# Reading a minibinder's interface with LSm5

The target is the U6 snRNA-associated Sm-like protein LSm5 from rosids, a subunit of the ring-shaped LSm complexes that bind RNA.

Target sequence: MANNPSQLLPSELIDRCIGSKIWVIMKGDKELVGTLRGFDVYVNMVLEDVTEYEITSEGRRITKLDQILLNGNNIAILVPGGSPESE

Starting minibinder, 93 residues: LAILGIAPEDEPYAERIVRIAADLERAVDRYGESGSLDQYEALLRRAEASWREIQSLMEAMPSITEDQMISLVFRLQVPMAQIEQMLEYLRRQ

Computed backbone of the complex, before any changes:
């Protein structure tokens, strides 16, 4: 069971960003930057040292979080190495 | 697509990849919890075909980077995981 992952699965490419900083754009008005620690077969993802950016009617709100669990269904775009802070 | 920094020569391929993944996601959403085992088994084969088509499209992109491939492939991984989760549930019934 656990010893037979398909070599051709898309998850093998995504595995390459474990341990790296990623930029996550959610389907709502939130974006996150954090270090990907892992994900499971259902694309539940654990990020550490997270900076959350939320677009509100009064501007962008920034929140720091130590660790979060994300459901992949709520993610629109995953960007390895990116950041909304670059100008 | 602009967020990913896709080069102009790669844009047509990237757009097709996004469309393929979105079509699969919509198919999963349409069946939802009402889908049968047979429907989800067919959907898995469709997902596998979609993966092969996406790989072929990425191989044709002259300027694509590994980070861009990861971003595009992630769009497919989400519906594929949903299909596999539903099949696991249905096969136990």
């Amino acid at each position: 069971m656990a010893n037979n992952p398909s070599q051709l699965l898309p998850s093998e490419l995504i595995d390459r960003c474990i341990g790296s900083k990623i930029w996550v754009i959610m389907k709502g008005d939130k974006e996150l930057v954090g270090t990907l620690r892992g994900f499971d077969v259902y694309v539940n993802m654990v990020l550490e040292d997270v900076t959350e950016y939320e677009i509100t009617s009064e501007g962008r709100r920034i929140t720091k979080l130590d660790q979060i669990l994300l459901n992949g269904n709520n993610i629109a775009i995953l960007v390895p190495g990116g950041s909304p802070e670059s100008e | 697509l602009a967020i990913l920094g896709i080069a102009p020569e790669d844009e047509p391929y990237a757009e097709r990849i996004v469309r393929i993944a979105a079509d699969l996601e919509r198919a999963v959403d349409r069946y939802g919890e009402s889908g049968s085992l047979d429907q989800y088994e067919a959907l898995l084969r469709r997902a596998e075909a979609s993966w092969r088509e996406i790989q072929s499209l990425m191989e044709a992109m002259p300027s694509i980077t590994e980070d861009q491939m990861i971003s595009l492939v992630f769009r497919l991984q989400v519906p594929m995981a949903q299909i596999e989760q539903m099949l696991e549930y249905l096969r136990r019934q």

The site on the target includes a helix carrying P10, L13 and I14, a neighboring patch around Y42 and V43, and a strand running from A76 to P80. The binder meets it mostly with its third helix.

All structures and binding effects here are computed, and none has been measured. Each step mutates the parent sequence, meaning the best design so far, and only an improvement replaces it.

## The center of helix 3

In step 1, F74N+M80S is computed to be strongly negative for binding. In the parent, binder F74 nestles among target I14, V43, M45, I75 and L78, while binder M80 rests on target P10. The variant cannot be placed reliably, plausibly because small polar side chains cover this greasy surface poorly.

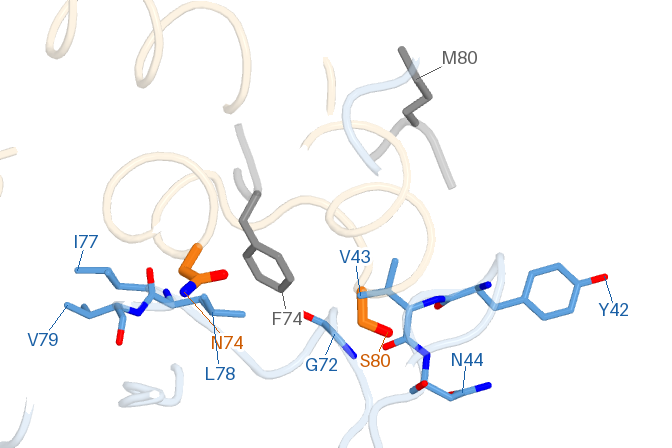
F74N+M80S laid onto the parent's pose, with old side chains gray, new ones orange, and target residues, including V43 and L78, blue. The close-ups each come from a single predicted structure, whose polar contacts are dashed; the text counts only contacts that most of the models share.

In step 2, variant Q77L+E88D is predicted to be an improved binder and becomes the parent sequence. Binder Q77 touched target P10 and I14, whereas leucine meets S11, I14 and V43. Binder D88 keeps the hydrogen bond to target Y42. Leucine probably suits these largely nonpolar neighbors better, though neither mutation is tested alone.

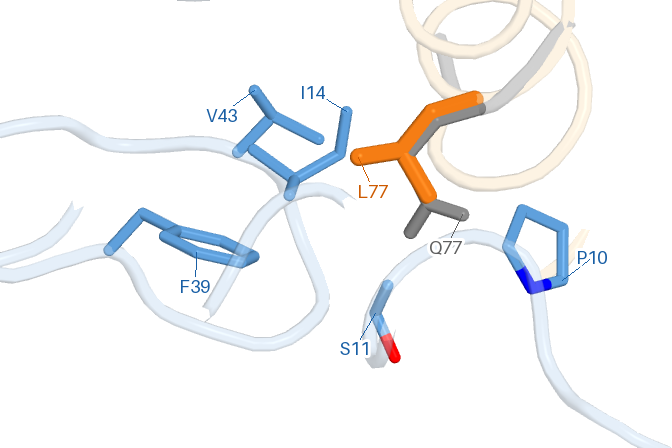
Q77->L beside target P10, S11, I14 and V43.

## The target's strands and their neighbors

Following E25L+E48N in step 3, predicted affinity decreases. Leucine cannot make the salt bridge that joined binder E25 to target K27. That loss is the likelier cause, since binder position 48 has no lasting target contact before or after.

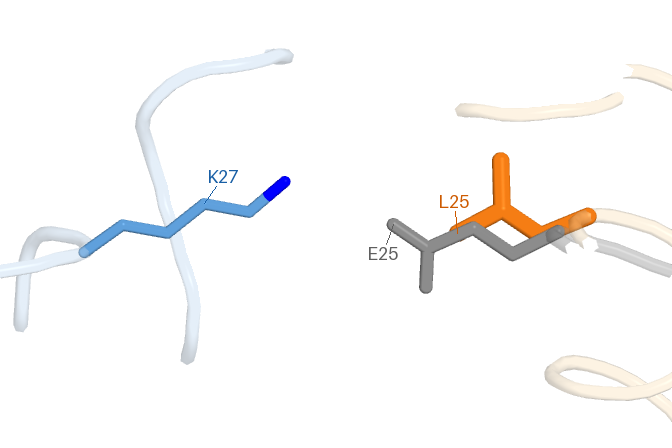
E25->L beside target K27.

With D67L+S71Y in step 4, the modelled interface is likely far worse than the parent's. Binder D67 lay against target P80, and binder S71 hydrogen-bonded to the backbone of target L78. No dependable binding arrangement emerges for the variant. Tyrosine may be too bulky here, but the two effects cannot be separated.

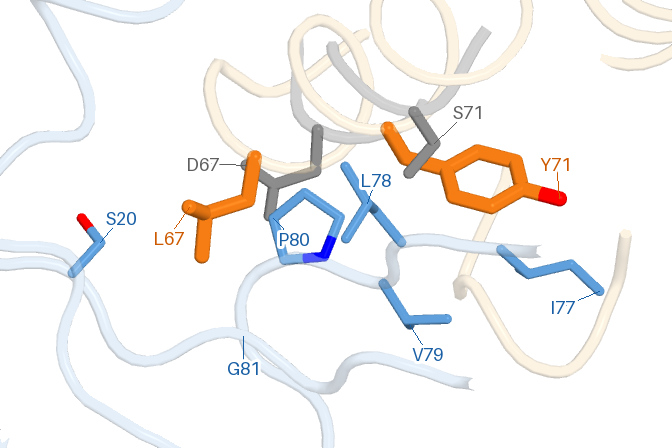
D67L+S71Y near target L78, V79 and P80.

Once D67V+L77V is made in step 5, the predicted interaction is preserved, so the parent stays. Binder V67 still touches target P80, while binder V77 keeps target I14 and trades S11 and V43 for P10. New contacts from binder I3 to target I77 and binder M69 to target L13 may offset the shorter reach.

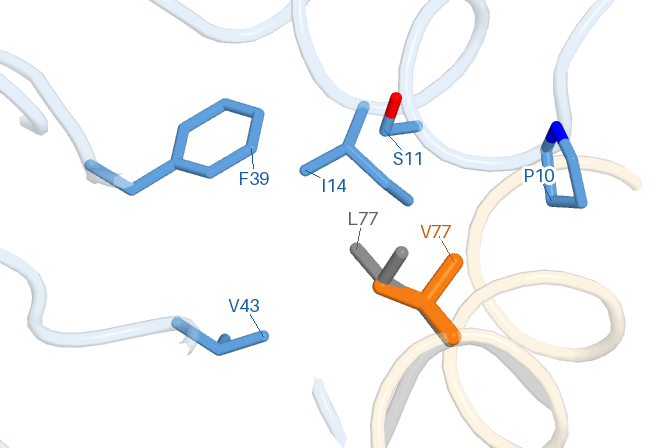
L77->V among target P10, S11, I14 and V43.

In step 6, S71->A is computed to be negative for binding. Removing the hydroxyl breaks the hydrogen bond to the target's L78 backbone, and alanine only grazes L78 and P80. Added packing, of binder L4 on target V79 and binder I70 on target I14, apparently cannot compensate.

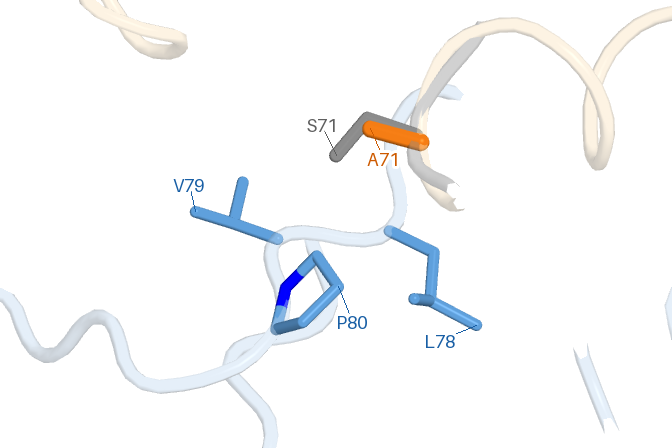
S71->A beside target L78, V79 and P80.

In step 7, variant L4->E is predicted to bind about as well as the parent and is not kept. The binder's leucine only brushed target I77 and V79, and glutamate finds no stable partner, suggesting a peripheral position. Elsewhere, binder F74 gains target I77, while binder I3 leaves target W23 and I25 and binder V78 leaves target G72.

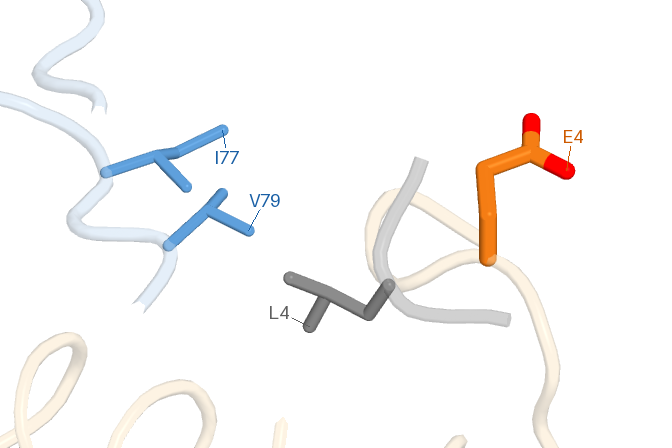
L4->E near target I77 and V79.

## Around target Y42 and V43

Following A81G+D88L in step 8, predicted affinity falls. Binder A81 leaned on target Y42, and binder D88 hydrogen-bonded to it. Both replacements merely skim that tyrosine. Leucine cannot accept the hydrogen bond, but this step alone cannot say which mutation is responsible.

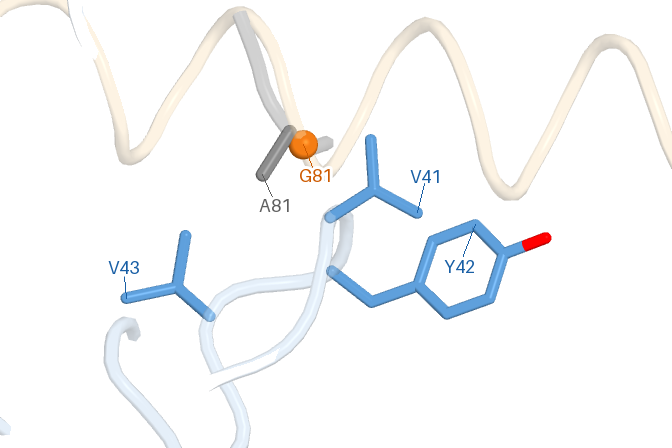
A81->G beside target V41, Y42 and V43.

With D67T+F74V in step 9, the modelled interface is likely much poorer than the parent's. Binder T67 stays on target P80, but binder V74 reaches only target I14 and L78, giving up V43, M45 and I75. Binder L77 and M80 also lose target S11 and P10, respectively. Valine is hydrophobic, yet seems too small to replace the ring.

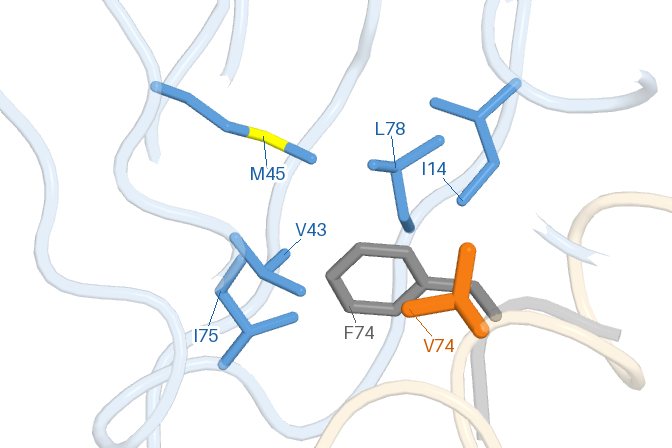
F74->V among target I14, V43, M45, I75 and L78.

Once A81->G is made alone in step 10, the predicted interaction is strengthened, giving a new parent sequence. Glycine itself hardly meets target V41, Y42 and V43, but binder E84 now settles against V41 and Y42, and binder D88 against Y42. Removing the methyl group may let the helix sit closer. This also points to D88->L as the liability in step 8.

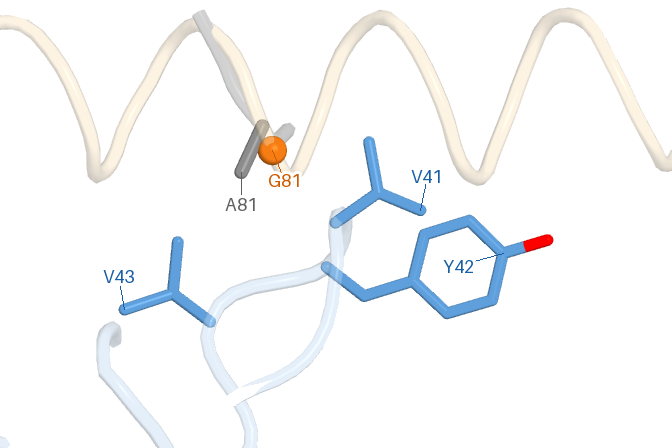
A81->G facing target V41, Y42 and V43.

In step 11, G81L+E84L is computed to be sharply negative for binding. Binder G81 and E84 both faced target V41 and Y42, and with two leucines the complex has no trustworthy geometry. Crowding at position 81 would fit the preference for glycine over alanine, though losing the glutamate may matter too.

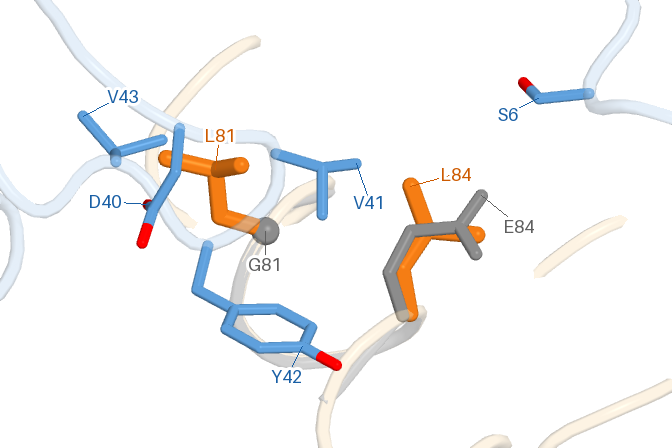
G81L+E84L laid onto the parent's pose, near target V41, Y42 and V43.

## The binder's opening loop and the length of helix 3

In step 12, variant I3F+S71I is predicted to match the parent, which is retained. Binder I3 sat on target W23 and I25, whereas phenylalanine holds no steady contact. Binder I71 exchanges serine's hydrogen bond for packing against target V79 and P80. Isoleucine may thus repay the lost bond in a way alanine could not.

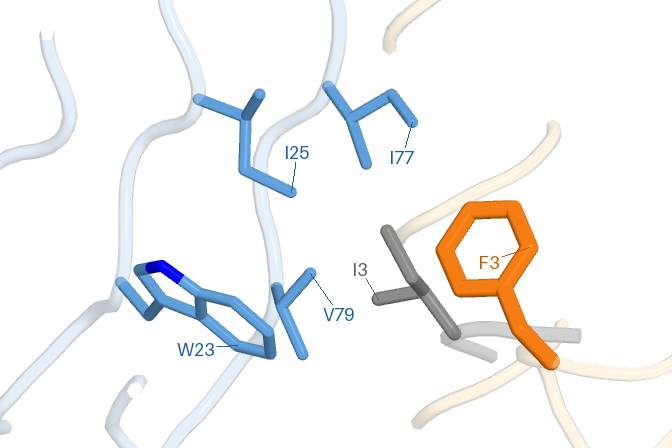
I3->F near target W23, I25, I77 and V79.

Following A47I+L77I in step 13, predicted affinity drops steeply. Binder position 77 touches target P10, S11, I14 and V43 both before and after, and binder position 47 engages the target in neither case. The contacts do not explain the result. Isoleucine branches close to the backbone, which might strain helix packing at either position.

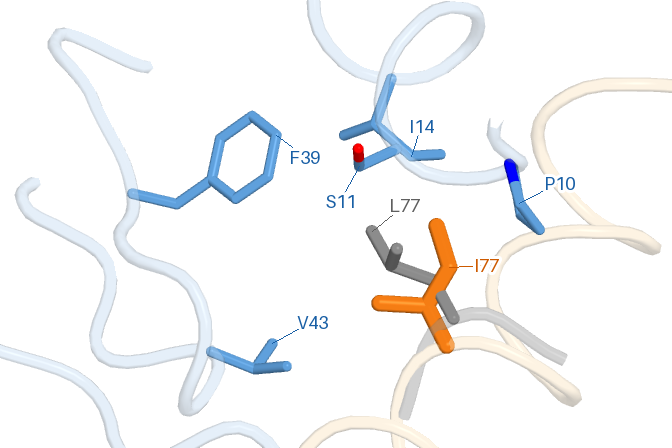
L77->I among target P10, S11, I14 and V43.

With L4R+L77E in step 14, the modelled interface is likely worse than the parent's. Binder E77 gains a hydrogen bond to the backbone of target S11 but loses V43, and binder R4 gives up leucine's faint contacts. The binder shifts, gaining contact with target I77 while losing packing on W23, I25 and G72. Since position 4 tolerated a charge earlier, a carboxylate among nonpolar residues is the stronger suspect.

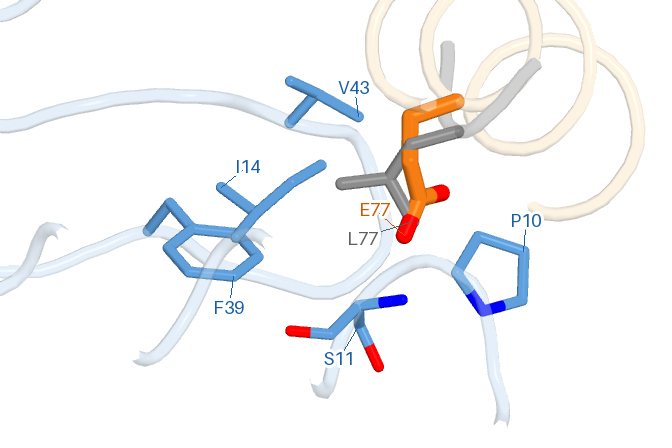
L77->E among target P10, S11, I14 and V43.

Once L44R+R75K is made in step 15, the predicted interaction is stronger, and both mutations enter the parent sequence. Binder R75 scarcely reached target A76 and I77, whereas lysine hydrogen-bonds to the A76 backbone. That bond is a plausible explanation. Binder position 44 has no persistent target contact either way, though it could contribute indirectly.

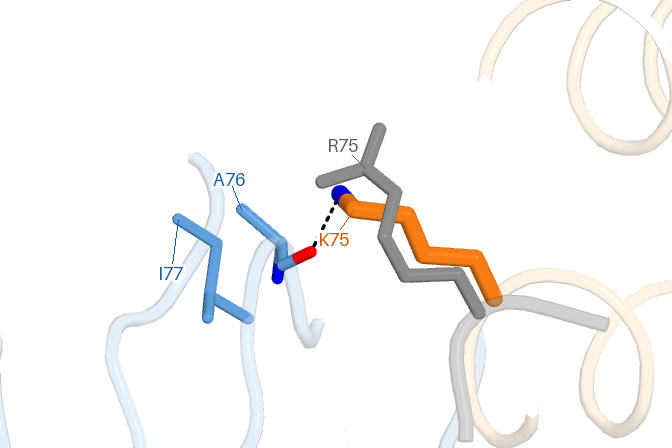
R75->K beside target A76 and I77.

In step 16, M58L+Q85R is computed to be neutral for binding and is not carried forward. Binder R85 keeps glutamine's packing on target Y42 and adds a hydrogen bond to its backbone, but binder Q82 loses packing on target N73. These changes may cancel. Binder position 58 stays out of regular contact.

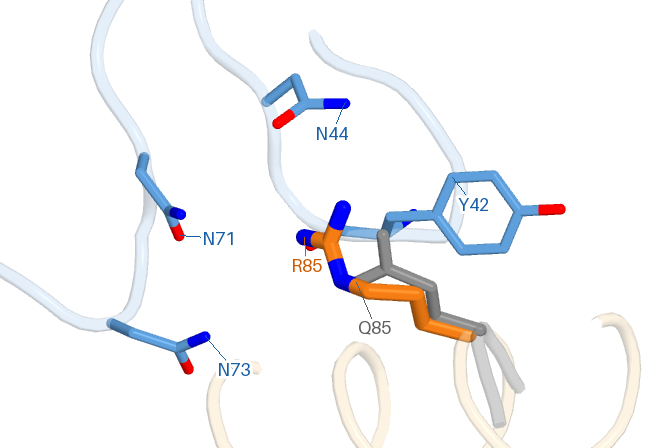
Q85->R near target Y42, N44, N71 and N73.

In step 17, variant D67N+P79N is predicted to be a weaker binder. Binder N67 still meets target P80, and binder position 79 remains without a target partner. However, binder K75 loses its hydrogen bond and lies near the like charge of target K27. Binder F74 also loses target I14, and binder E84 loses target V41. These indirect costs seem to outweigh new packing by binder V78 on target V43 and N73.

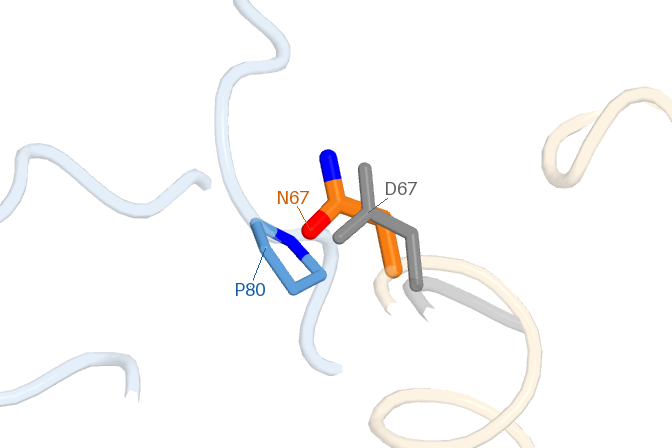
D67->N beside target P80.

## The whole interface

The best design comes from step 15 and carries L44R+R75K+Q77L+A81G+E88D. It is predicted to bind far better than the start, with a confidently modelled interface.

Final sequence: LAILGIAPEDEPYAERIVRIAADLERAVDRYGESGSLDQYEALRRRAEASWREIQSLMEAMPSITEDQMISLVFKLLVPMGQIEQMLDYLRRQ

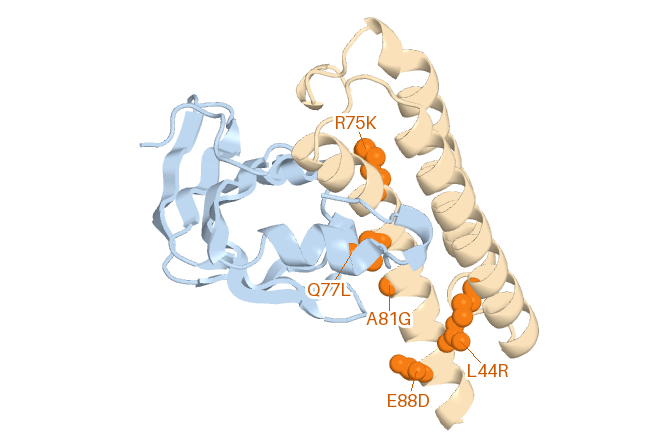
The final complex, with the target pale blue, the binder pale orange, and side chains that differ from the start as orange spheres.

## What LSm5 wants from a binder

The predictions favor a hydrophobic center on helix 3. A large ring at binder position 74 spans target I14, V43, M45, I75 and L78, while binder I70, V73, L77 and M80 cover the target's helix. Leucine is favored at position 77, with valine tolerated in one pairing.

Around that center, they favor polar anchors: binder E25 to target K27, binder S71 and K75 to the target's strand backbone, and binder D88 to target Y42. Glycine is preferred at binder position 81. Binder W51, on target L8 through P10, and binder E66, paired with target R16, also contribute contacts but are never varied.

The predictions argue against shrinking binder F74 or removing a polar anchor without replacement packing. They also disfavor variants with tyrosine at binder position 71, leucine at 81, or glutamate or isoleucine at 77, though each of those warnings comes from paired mutations.